Student: The target is the CoA-binding domain-containing protein from Pezizomycotina, with this sequence: METAIRTFFANPRFAVVGASSDTAKYGYKVFAWYLSHGLPVTGINPKTPTILEQQTVPGLDSLEAPSETSVSIITPPAITLKTVERAKELGIKVVWCQPGSENEEVLQFAKNNGITCIANGACVLVDGENGLKLAGRDWKL
The binder is an antibody Fv, each chain numbered sequentially from its first residue, and it starts as: VH: QVQLVQSGAEVKKPGASVKVSCKASGYTFTKHYLSWVRQAPGQGLEWMGWIDPEEDWSNYAQKLQGRVTMTTDTSTSTAYMELRSLRSDDTAVYYCARHSEDDPDAIDLWGRGTLVTVSS VL: DIQMTQSPSSVSASVGDRVTITCRASQGKELPLAWYQQKPGKAPKLLIYAASTLQSGVPSRFSGSGSGTDFTLTISSLQPEDFATYYCQQSIFYLSTFGGGTKVEIK

Computed backbone of the complex, before any changes:
Amino acid sequence: METAIRTFFANPRFAVVGASSDTAKYGYKVFAWYLSHGLPVTGINPKTPTILEQQTVPGLDSLEAPSETSVSIITPPAITLKTVERAKELGIKVVWCQPGSENEEVLQFAKNNGITCIANGACVLVDGENGLKLAGRDWKL
Amino acid sequence: QVQLVQSGAEVKKPGASVKVSCKASGYTFTKHYLSWVRQAPGQGLEWMGWIDPEEDWSNYAQKLQGRVTMTTDTSTSTAYMELRSLRSDDTAVYYCARHSEDDPDAIDLWGRGTLVTVSS
Amino acid sequence: DIQMTQSPSSVSASVGDRVTITCRASQGKELPLAWYQQKPGKAPKLLIYAASTLQSGVPSRFSGSGSGTDFTLTISSLQPEDFATYYCQQSIFYLSTFGGGTKVEIK
């Protein structure tokens, strides 16, 4: 798991699929975590054009450099599967499924297609700062 | 007022199922996660699971996987918890519980509880 | 598995006393922690979230502190209405664990 987390934070850019403007939702907290740490992050939300005063994009297709982007996912497993399928097509190499976002189908697809998938209860809100340290990356709160 | 109103007490036999309802009022139902928490007589609180009404997305405590189903009806702002294959140690007060707008890890609104008694 | 151990399991104290309740996590992760008060026959009530943030409407005599594995709820001057059982909770996403509770009895 530490190797996968190091790989995740080695990329220069990040995206949050399931970013939310609702302060009562984990998609808000995860997006805010990246912003508060000064990490270059794009929020992905098909309905909400601005979250935390940042412009969002509707899907992974709108990322400027997908192959250099690590993706945090906070969606139901069926949506996560579609996201990881599209991630393969775009050359995204590493995803972080927040708790409850993955199932066996998601994990098997990622494995079969060479996508590094952080899952099984790992949470960026818990392990993210240690992950930045493992990758030798500075951050600012 | 902002409140969660739960269905009335139930008496069940072992092997039966129970479905407890929780009607929300005074706030936007889909903006908050809901949890179910139970408390056996004289015991502490046990978290059972969590649901996002907006996404119809639920996650259950591992000990209850396969026996519990949590659903919502957004048209009536009502959450449901069904527990199947009841055992006597399922006797408890069952609470529905709204997660805070300020911190989704905390619960800021509780129903009054529904006593479910499982006895022969 | 993260387990939360509360201590003491009960305490008897007089009105005006300072009461301290502790909660220890089995693992040293930086997880959010909340404190709840439950009076007999009633649902729990949120007192403190994020270890130290006082919930709106909660009297300032309640305070929370701590980080890592060790957390404390303090009642600076115990009042008769503070007779209750207190629970800690760690929760992140759907991962939630309650402590065993601390019963506070007024002498």
């Amino acid at each position: 798991m530490e190797t996968a987390i190091r790989t995740f934070f080695a990329n220069p850019r990040f995206a949050v699929v399931g970013a939310s403007s609702d302060t009562a939702k984990y998609g808000y907290k995860v997006f805010a975590w990246y912003l508060s740490h000064g990490l270059p992050v794009t929020g992905i939300n098909p309905k909400t054009p601005t979250i935390l005063e940042q412009q969002t994009v509707p899907g992974l297709d709108s990322l400027e450099a997908p192959s250099e982007t690590s993706v945090s996912i906070i969606t139901p497993p069926a949506i996560t599967l579609k996201t990881v399928e599209r991630a393969k097509e775009l050359g995204i190499k590493v995803v972080w499924c927040q708790p409850g976002s993955e199932n066996e189908e998601v994990l098997q697809f990622a494995k079969n297609n060479g996508i590094t998938c952080i899952a099984n209860g790992a949470c960026v809100l818990v392990d993210g700062e240690n992950g930045l340290k493992l990758a030798g990356r500075d951050w600012k709160l | 007022q902002v409140q969660l109103v739960q269905s009335g007490a139930e008496v069940k036999k072992p092997g039966a199922s129970v479905k407890v309802s929780c009607k929300a009022s005074g706030y936007t139902f889909t903006k908050h996660y809901l949890s179910w928490v139970r408390q056996a007589p004289g015991q502490g609180l046990e978290w059972m699971g969590w649901i996002d009404p907006e996404e119809d997305w639920s996650n259950y405590a591992q000990k209850l996987q396969g026996r519990v189903t949590m659903t919502t009806d957004t048209s009536t702002s009502t959450a449901y918890m069904e527990l199947r294959s009841l055992r006597s140690d399922d006797t408890a007060v069952y609470y529905c519980a709204r997660h805070s707008e300020d911190d989704p890890d905390a619960i800021d609104l509780w129903g009054r509880g529904t006593l479910v008694t499982v006895s022969s | 598995d993260i387990q939360m151990t509360q201590s003491p399991s009960s305490v008897s104290a007089s009105v005006g006393d300072r009461v301290t309740i502790t909660c220890r996590a089995s693992q040293g992760k930086e997880l959010p922690l909340a404190w709840y008060q439950q009076k007999p026959g009633k649902a729990p009530k949120l007192l403190i979230y994020a270890a130290s943030t006082l919930q709106s409407g909660v009297p300032s005599r309640f305070s929370g502190s701590g980080s890592g594995t060790d957390f404390t709820l303090t009642i600076s001057s115990l009042q008769p209405e503070d007779f209750a059982t207190y629970y800690c909770q760690q929760s992140i996403f759907y991962l939630s664990t309650f402590g065993g509770g601390t019963k506070v009895e007024i002498k």

Tutor: Everything we discuss here, from the structures to the binding effects, is computed; none of these binders has been made or tested.

Student: The first step changes one residue in CDR-H3, heavy-chain E101Q. Is it harmful or helpful?

Tutor: Neither, apparently: predicted binding is about the same, so the template keeps heavy-chain Glu101. In the model, Glu101 packs on the target's Ala24, and Gln101 does too. Glutamine is nearly the same size but has no charge, which suggests that packing here doesn't depend on the charge. Elsewhere, heavy-chain Asp103 loses its salt bridge with the target's Lys29, while light-chain Ile92 gains packing on the target's Cys123.

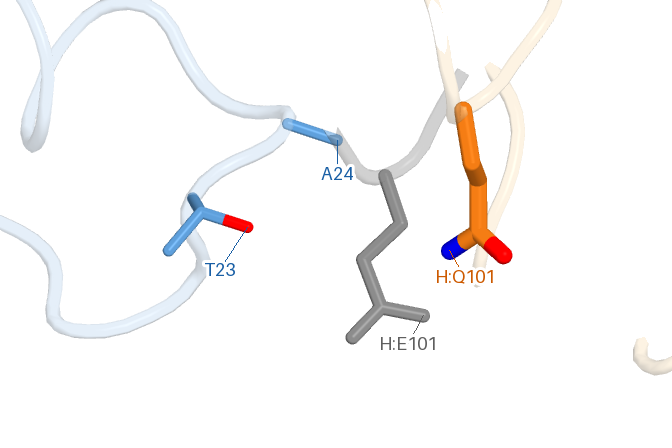
Close-up of heavy-chain E101Q beside the target's Thr23 and Ala24, with the old side chain gray, the new one orange and the target's residues blue. These views use one predicted model apiece and draw its polar contacts as dashes; only those that persist from model to model count as bonds in the text.

Student: The next step pairs a CDR-H2 change with a CDR-H3 change, heavy-chain N59G/D105Y. Is the pair likely to strengthen binding?

Tutor: No, it probably weakens it, and by a large margin in the predictions. The template is unchanged. Heavy-chain Asn59 has only a marginal contact with the target's Gly100. Heavy-chain Asp105 does much more: it hydrogen-bonds to the target's Tyr26, packs on it, and forms a salt bridge with the target's Lys29. The model can't place the double variant reliably, so its new contacts can't be read. Tyrosine is bulkier than aspartate and uncharged, which may be the trouble at 105, but the pair was not separated.

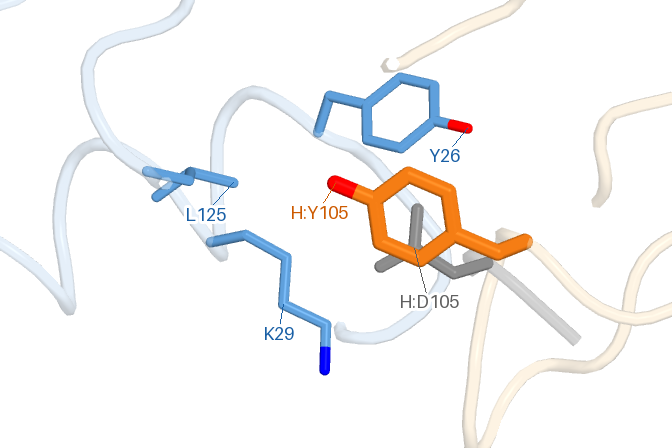
Close-up of heavy-chain D105Y beside the target's Tyr26, Lys29 and Leu125.

Student: Now a light-chain change in CDR-L3, Y94S. Is binding lost with it?

Tutor: No, it's gained, and the predicted improvement is large. Light-chain Ser94 joins the template. Tyr94 packs on the target's Pro99, whereas Ser94 only grazes Pro99 and Gly100. So the residue improves the design while touching less at its own position. Perhaps the smaller side chain relieves crowding; light-chain Ile92, close by in the same loop, does gain packing on the target's Cys123. The contacts alone don't account for so large an effect.

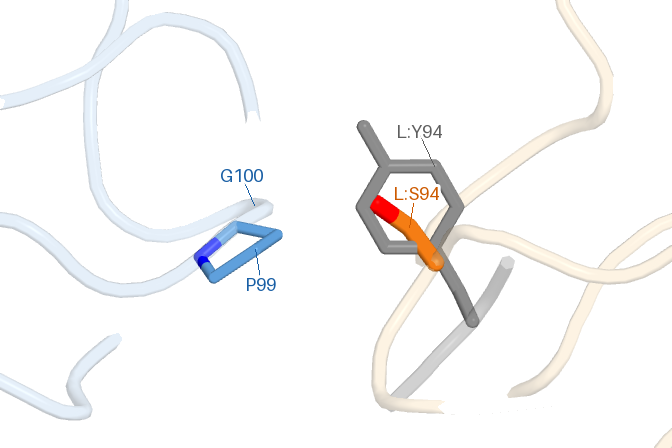
Close-up of light-chain Y94S beside the target's Pro99 and Gly100.

Student: With Ser94 in place, the next step changes CDR-H1 and CDR-L1 together: heavy-chain H32Y/light-chain K29R. Does that disrupt the binder's association with the target?

Tutor: No, the prediction is that association is promoted, and both changes enter the template. Heavy-chain Tyr32 packs on the target's Ala24, just as His32 did. Light-chain Arg29 keeps lysine's packing on the target's Val126 and its salt bridge with the target's Asp127, and its side chain adds a hydrogen bond to the backbone of the target's Gly121. Arginine keeps the positive charge and can form more hydrogen bonds, which may help. Still, the changes came together, and other contacts shift as well: heavy-chain Glu101 now hydrogen-bonds to the target's Thr23, while heavy-chain Asp105 trades its salt bridge with the target's Lys29 for a backbone hydrogen bond to Tyr26.

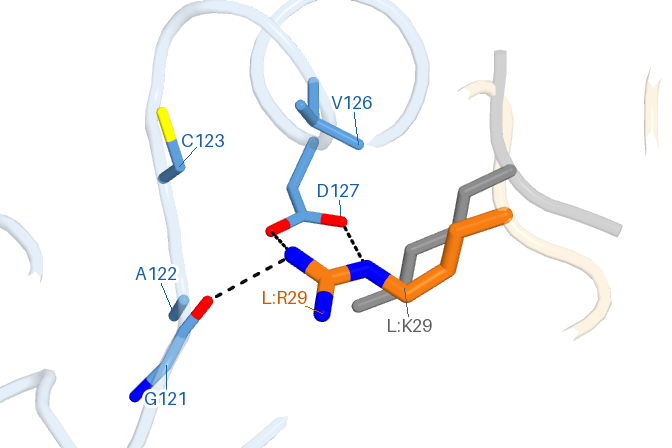
Close-up of light-chain K29R beside the target's Gly121, Ala122, Cys123, Val126 and Asp127.

Student: Next come heavy-chain Y33F in CDR-H1 and light-chain I92P in CDR-L3. With respect to the target, does the Y33F/I92P variant bind more tightly than the template?

Tutor: No; predicted binding is far weaker, and the template stays as it was. Heavy-chain Tyr33 packs on the target's Lys25 and Tyr26, and its side chain hydrogen-bonds to the backbone of Tyr26. Light-chain Ile92 packs on the target's Pro99, Cys123 and Val126. No trustworthy arrangement is predicted for the variant. Phenylalanine is tyrosine without the hydroxyl, so it can't make that hydrogen bond, which is a plausible part of the loss. How much the proline contributes is unknown.

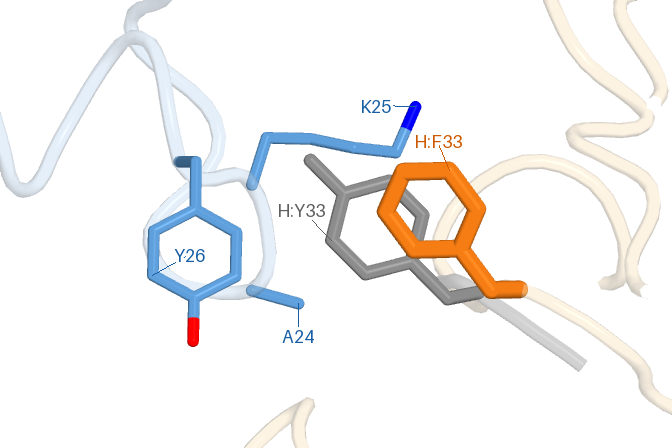
Close-up of heavy-chain Y33F beside the target's Ala24, Lys25 and Tyr26.

Student: The next step changes two neighbors in CDR-L3, light-chain I92V/F93L. Harmful or helpful?

Tutor: Harmful, apparently: the design is predicted to bind worse, and neither change is kept. Light-chain Val92 still packs on the target's Pro99 and Cys123 but loses Val126. Light-chain Phe93 packs on the target's Tyr26, Val30, Ile74, Gln98, Pro99 and Cys123; Leu93 keeps only Tyr26. Both replacements are smaller, so they probably fill this greasy pocket less well. This step can't say which one matters more.

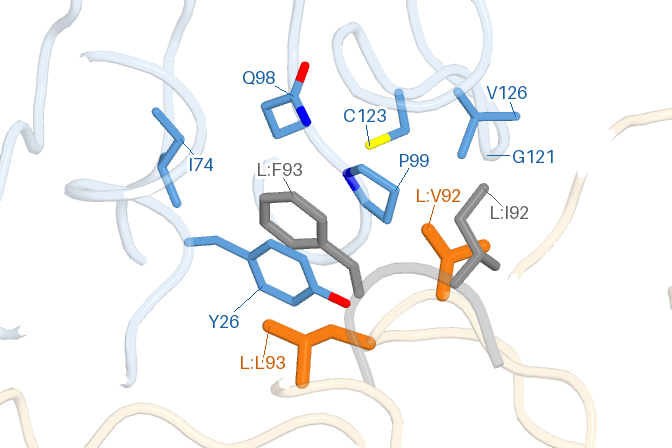
Close-up of light-chain I92V and F93L beside the target's Tyr26, Ile74, Gln98, Pro99, Gly121, Cys123 and Val126.

Student: What about heavy-chain S58T/P104V, one change in CDR-H2 and one in CDR-H3? Is the pair likely to strengthen binding?

Tutor: No, it's probably neutral, and the template is retained. Heavy-chain residue 58 has no lasting contact with the target as either serine or threonine. Heavy-chain Pro104 packs on the target's Ala24, Tyr26 and Lys29 and makes a backbone hydrogen bond to Tyr26. Val104 gives up that bond and Lys29, but still packs on Ala24 and Tyr26 and adds Lys25. Valine is also compact and nonpolar, which may be why the predicted cost is so small.

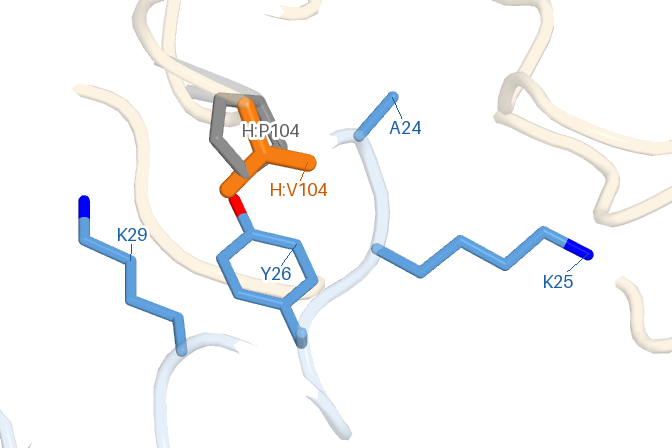
Close-up of heavy-chain P104V beside the target's Ala24, Lys25, Tyr26 and Lys29.

Student: Back to CDR-H1 for heavy-chain Y32R. Is binding lost with this change?

Tutor: No, it's predicted to be preserved, at about the same level, so Tyr32 stays. Tyr32 packs on the target's Ala24; Arg32 makes only slight contact with Ala24 and Lys25. Light-chain Phe93 gains a backbone hydrogen bond to the target's Tyr26, but heavy-chain Asp105 loses one to the same residue, and heavy-chain Glu101 loses its bond to Thr23. The gains and losses may roughly cancel. Position 32 seems tolerant, at least of this swap.

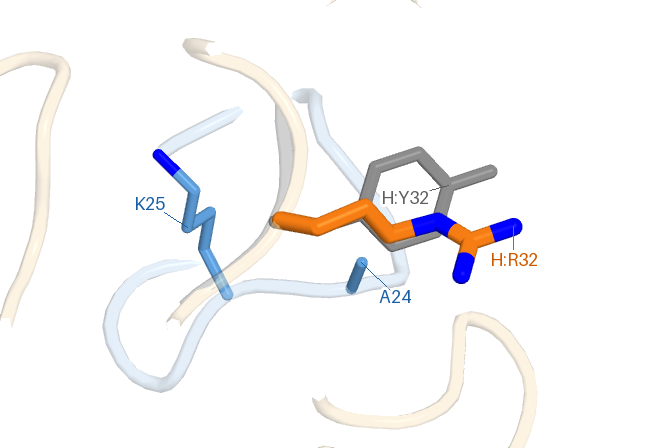
Close-up of heavy-chain Y32R beside the target's Ala24 and Lys25.

Student: The same position changes again, now along with CDR-L1: heavy-chain Y32W/light-chain R29G. Does this disrupt the binder's association with the target?

Tutor: Yes, association is predicted to be disrupted, and the template doesn't change. Heavy-chain Trp32 still packs on the target's Ala24. Light-chain Gly29, though, has no stable contact, so the hydrogen bond to Gly121, the packing on Val126 and the salt bridge with Asp127 all disappear. Glycine has no side chain to make them, which probably explains some of the drop, though the tryptophan can't be cleared.

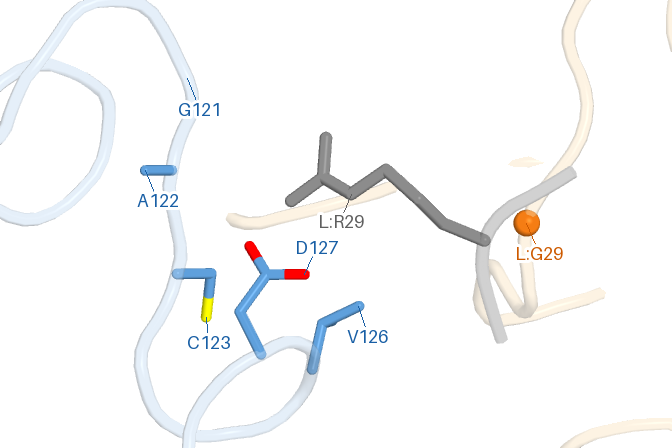
Close-up of light-chain R29G beside the target's Gly121, Ala122, Cys123, Val126 and Asp127.

Student: Next is light-chain F93L by itself. Does this variant bind more tightly than the template?

Tutor: No; binding is predicted to be weaker, so Phe93 remains. Here Leu93 keeps the target's Tyr26 and Pro99 but loses Val30, Ile74, Gln98 and Cys123. Heavy-chain Pro104 and Asp105 also lose their backbone hydrogen bonds to Tyr26. Leucine is smaller and lacks the aromatic ring, so it likely covers less of this surface. Since F93L is alone this time, the loss belongs to it, and it could account for much of the earlier loss with I92V.

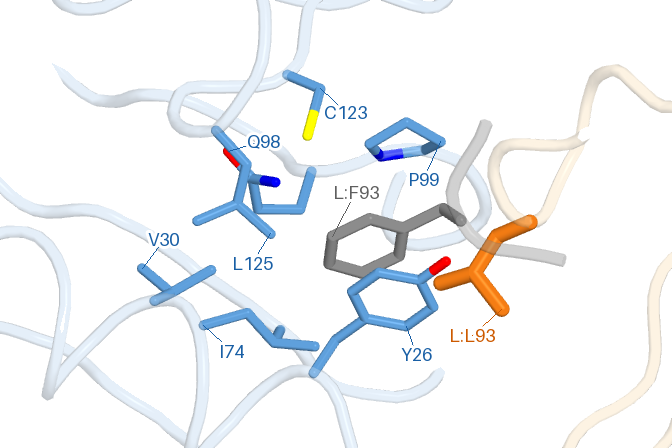
Close-up of light-chain F93L beside the target's Tyr26, Val30, Ile74, Gln98, Pro99, Cys123 and Leu125.

Student: The next step joins CDR-H3 and CDR-L1 changes, heavy-chain D105G/light-chain R29L. Harmful or helpful?

Tutor: Harmful, apparently, with a large predicted loss; the template keeps both original residues. Heavy-chain Gly105 retains the backbone hydrogen bond to the target's Tyr26 but loses the side chain's hydrogen bond and packing there. Light-chain Leu29 merely brushes the target's Gly121. Leucine has no charge to pair with Asp127, and glycine has no side chain to offer Tyr26, so both changes may contribute. Heavy-chain Trp57 also loses its contacts with the target's Gly100.

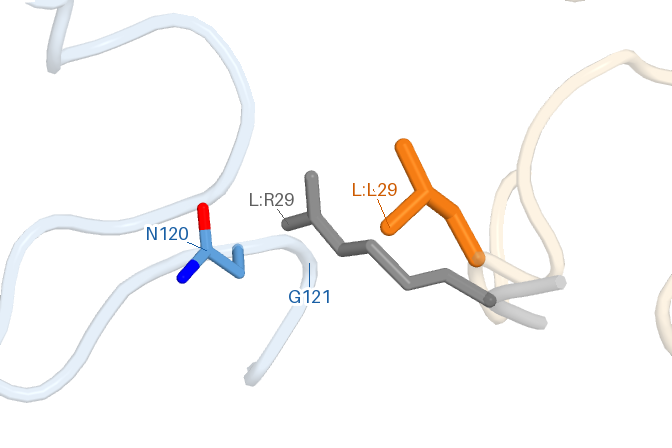
Close-up of light-chain R29L beside the target's Asn120 and Gly121, with the old binder laid onto the new pose.

Student: Now heavy-chain D52T in CDR-H2 with light-chain L31E in CDR-L1. Is the pair likely to strengthen binding?

Tutor: No, it probably weakens it, and severely in the predictions. Neither change is adopted. Heavy-chain Asp52 packs on the target's Lys25 and forms a salt bridge with it; light-chain Leu31 packs on the target's Val126. The variant's placement is too uncertain to read. Threonine can't supply the negative charge facing Lys25, and glutamate puts a charge where a greasy contact was. Either could hurt, and nothing here separates them.

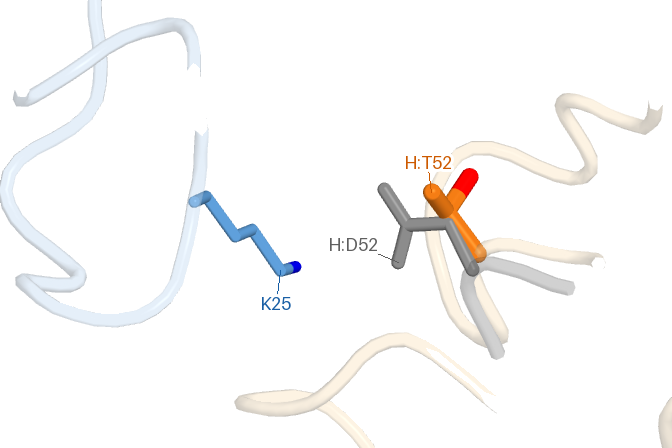
Close-up of heavy-chain D52T beside the target's Lys25.

Student: In CDR-L3, the next change is light-chain L95P. Is binding lost?

Tutor: Yes, binding is predicted to decline sharply, and Leu95 stays. That is striking, because Leu95 hardly contacts the target's Pro99, and Pro95 has no steady contact at all. The other losses are scattered: heavy-chain Pro104's backbone hydrogen bond to Tyr26, light-chain Arg29's packing on Val126, and light-chain Phe93's packing on Val30. Proline stiffens a backbone, so it may reshape the loop, but the contacts don't establish that.

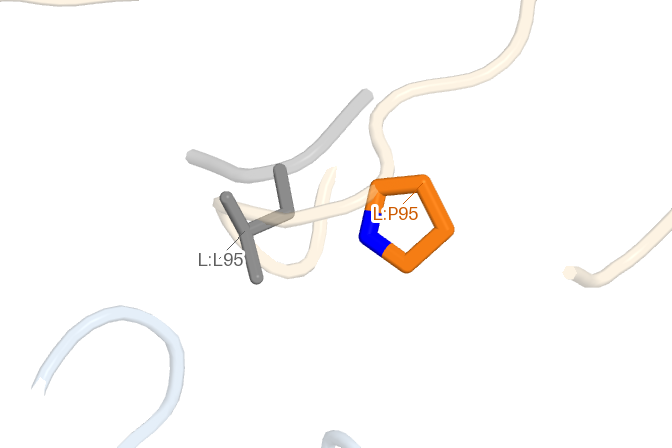
Close-up of light-chain L95P, with the old binder laid onto the new pose and no target residue close enough to be drawn.

Student: Two CDR-H1 changes come next, heavy-chain K31R/Y33I. Do they disrupt the association?

Tutor: Yes, the prediction is weaker association, and the template is left alone. Heavy-chain Arg31 keeps Lys31's packing on the target's Asp22 and adds a salt bridge with it. Heavy-chain Ile33 still packs on the target's Tyr26, but loses Lys25 and the side-chain hydrogen bond to Tyr26's backbone. Isoleucine has no polar group to make that bond, so the gain at 31 may not cover the loss at 33.

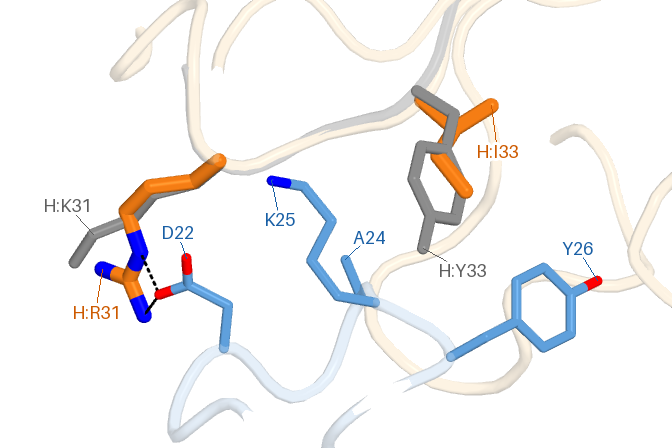
Close-up of heavy-chain K31R and Y33I beside the target's Asp22, Ala24, Lys25 and Tyr26.

Student: Then heavy-chain E101Y in CDR-H3 with light-chain L95G in CDR-L3. Does this variant bind more tightly than the template?

Tutor: No; it's predicted to bind far more weakly, and both changes are dropped. Heavy-chain Tyr101 keeps the hydrogen bond to the target's Thr23, but its packing moves from Ala24 to Thr23. Light-chain Gly95 loses Leu95's slight contact with Pro99, and light-chain Ile92 loses its packing on Pro99 and Cys123. Glycine is more flexible than leucine, which might loosen the loop, but the larger Tyr101 could be at fault too.

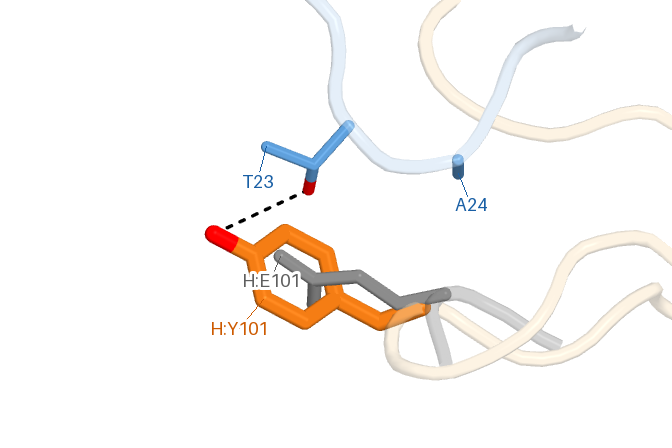
Close-up of heavy-chain E101Y beside the target's Thr23 and Ala24.

Student: Next, heavy-chain Y33W alone in CDR-H1. Harmful or helpful?

Tutor: Harmful, apparently, and the predicted loss is large, so Tyr33 stays. Trp33 packs on the target's Tyr26 but loses Lys25 and the hydrogen bond to Tyr26's backbone. Heavy-chain Lys31, Tyr32 and Asp52 each lose packing as well, despite new contacts from heavy-chain Asn59 and light-chain Leu95. Tryptophan is bulkier and lacks tyrosine's hydroxyl, so an aromatic ring alone is probably not enough here.

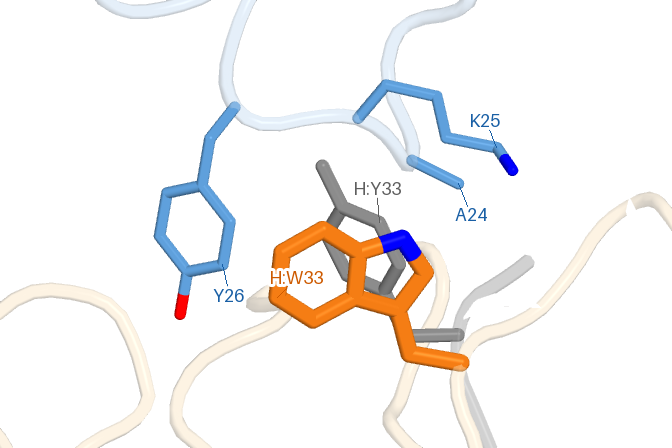
Close-up of heavy-chain Y33W beside the target's Ala24, Lys25 and Tyr26.

Student: Which design is the overall best, then?

Tutor: The template as it now stands, which carries heavy-chain H32Y and light-chain K29R and Y94S. It is predicted to bind far better than the start: VH: QVQLVQSGAEVKKPGASVKVSCKASGYTFTKYYLSWVRQAPGQGLEWMGWIDPEEDWSNYAQKLQGRVTMTTDTSTSTAYMELRSLRSDDTAVYYCARHSEDDPDAIDLWGRGTLVTVSS VL: DIQMTQSPSSVSASVGDRVTITCRASQGRELPLAWYQQKPGKAPKLLIYAASTLQSGVPSRFSGSGSGTDFTLTISSLQPEDFATYYCQQSIFSLSTFGGGTKVEIK

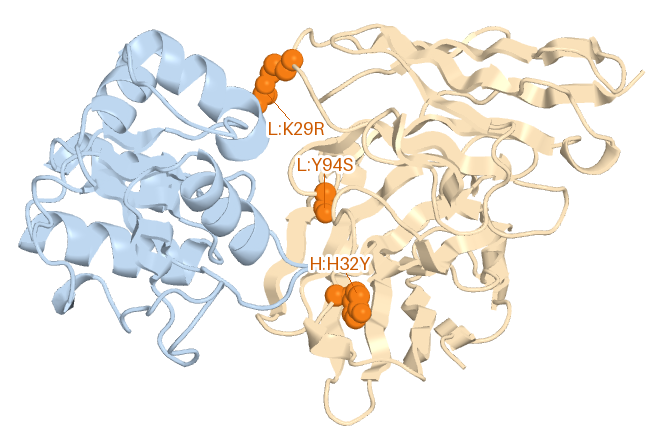
The whole final complex, with the target pale blue, the binder pale orange, and the side chains that differ from the start shown as orange spheres.

Student: So what does this target want from a binder?

Tutor: The predictions favor a tyrosine at heavy-chain 33, where every replacement tried goes with a loss, and tryptophan does so alone. They favor a large aromatic at light-chain 93, since leucine alone weakens binding. Light-chain 94 does better with small serine than with tyrosine.

Other lessons are less certain because changes came together. Heavy-chain Asp52 and Asp105 look worth keeping, facing the target's Lys25 and Tyr26. A positive, hydrogen-bonding side chain seems to suit light-chain 29, near the target's Asp127, with arginine the best seen. Light-chain Ile92 and Leu31 offer greasy contacts to Val126, so proline at 92 or a charge at 31 is a risk. Avoid proline at light-chain 95, and treat glycine there with caution.

Heavy-chain 32 and 104 appear more forgiving, and 101 accepts glutamine. Counting contacts isn't enough: Y94S touches less, yet brings a large predicted gain.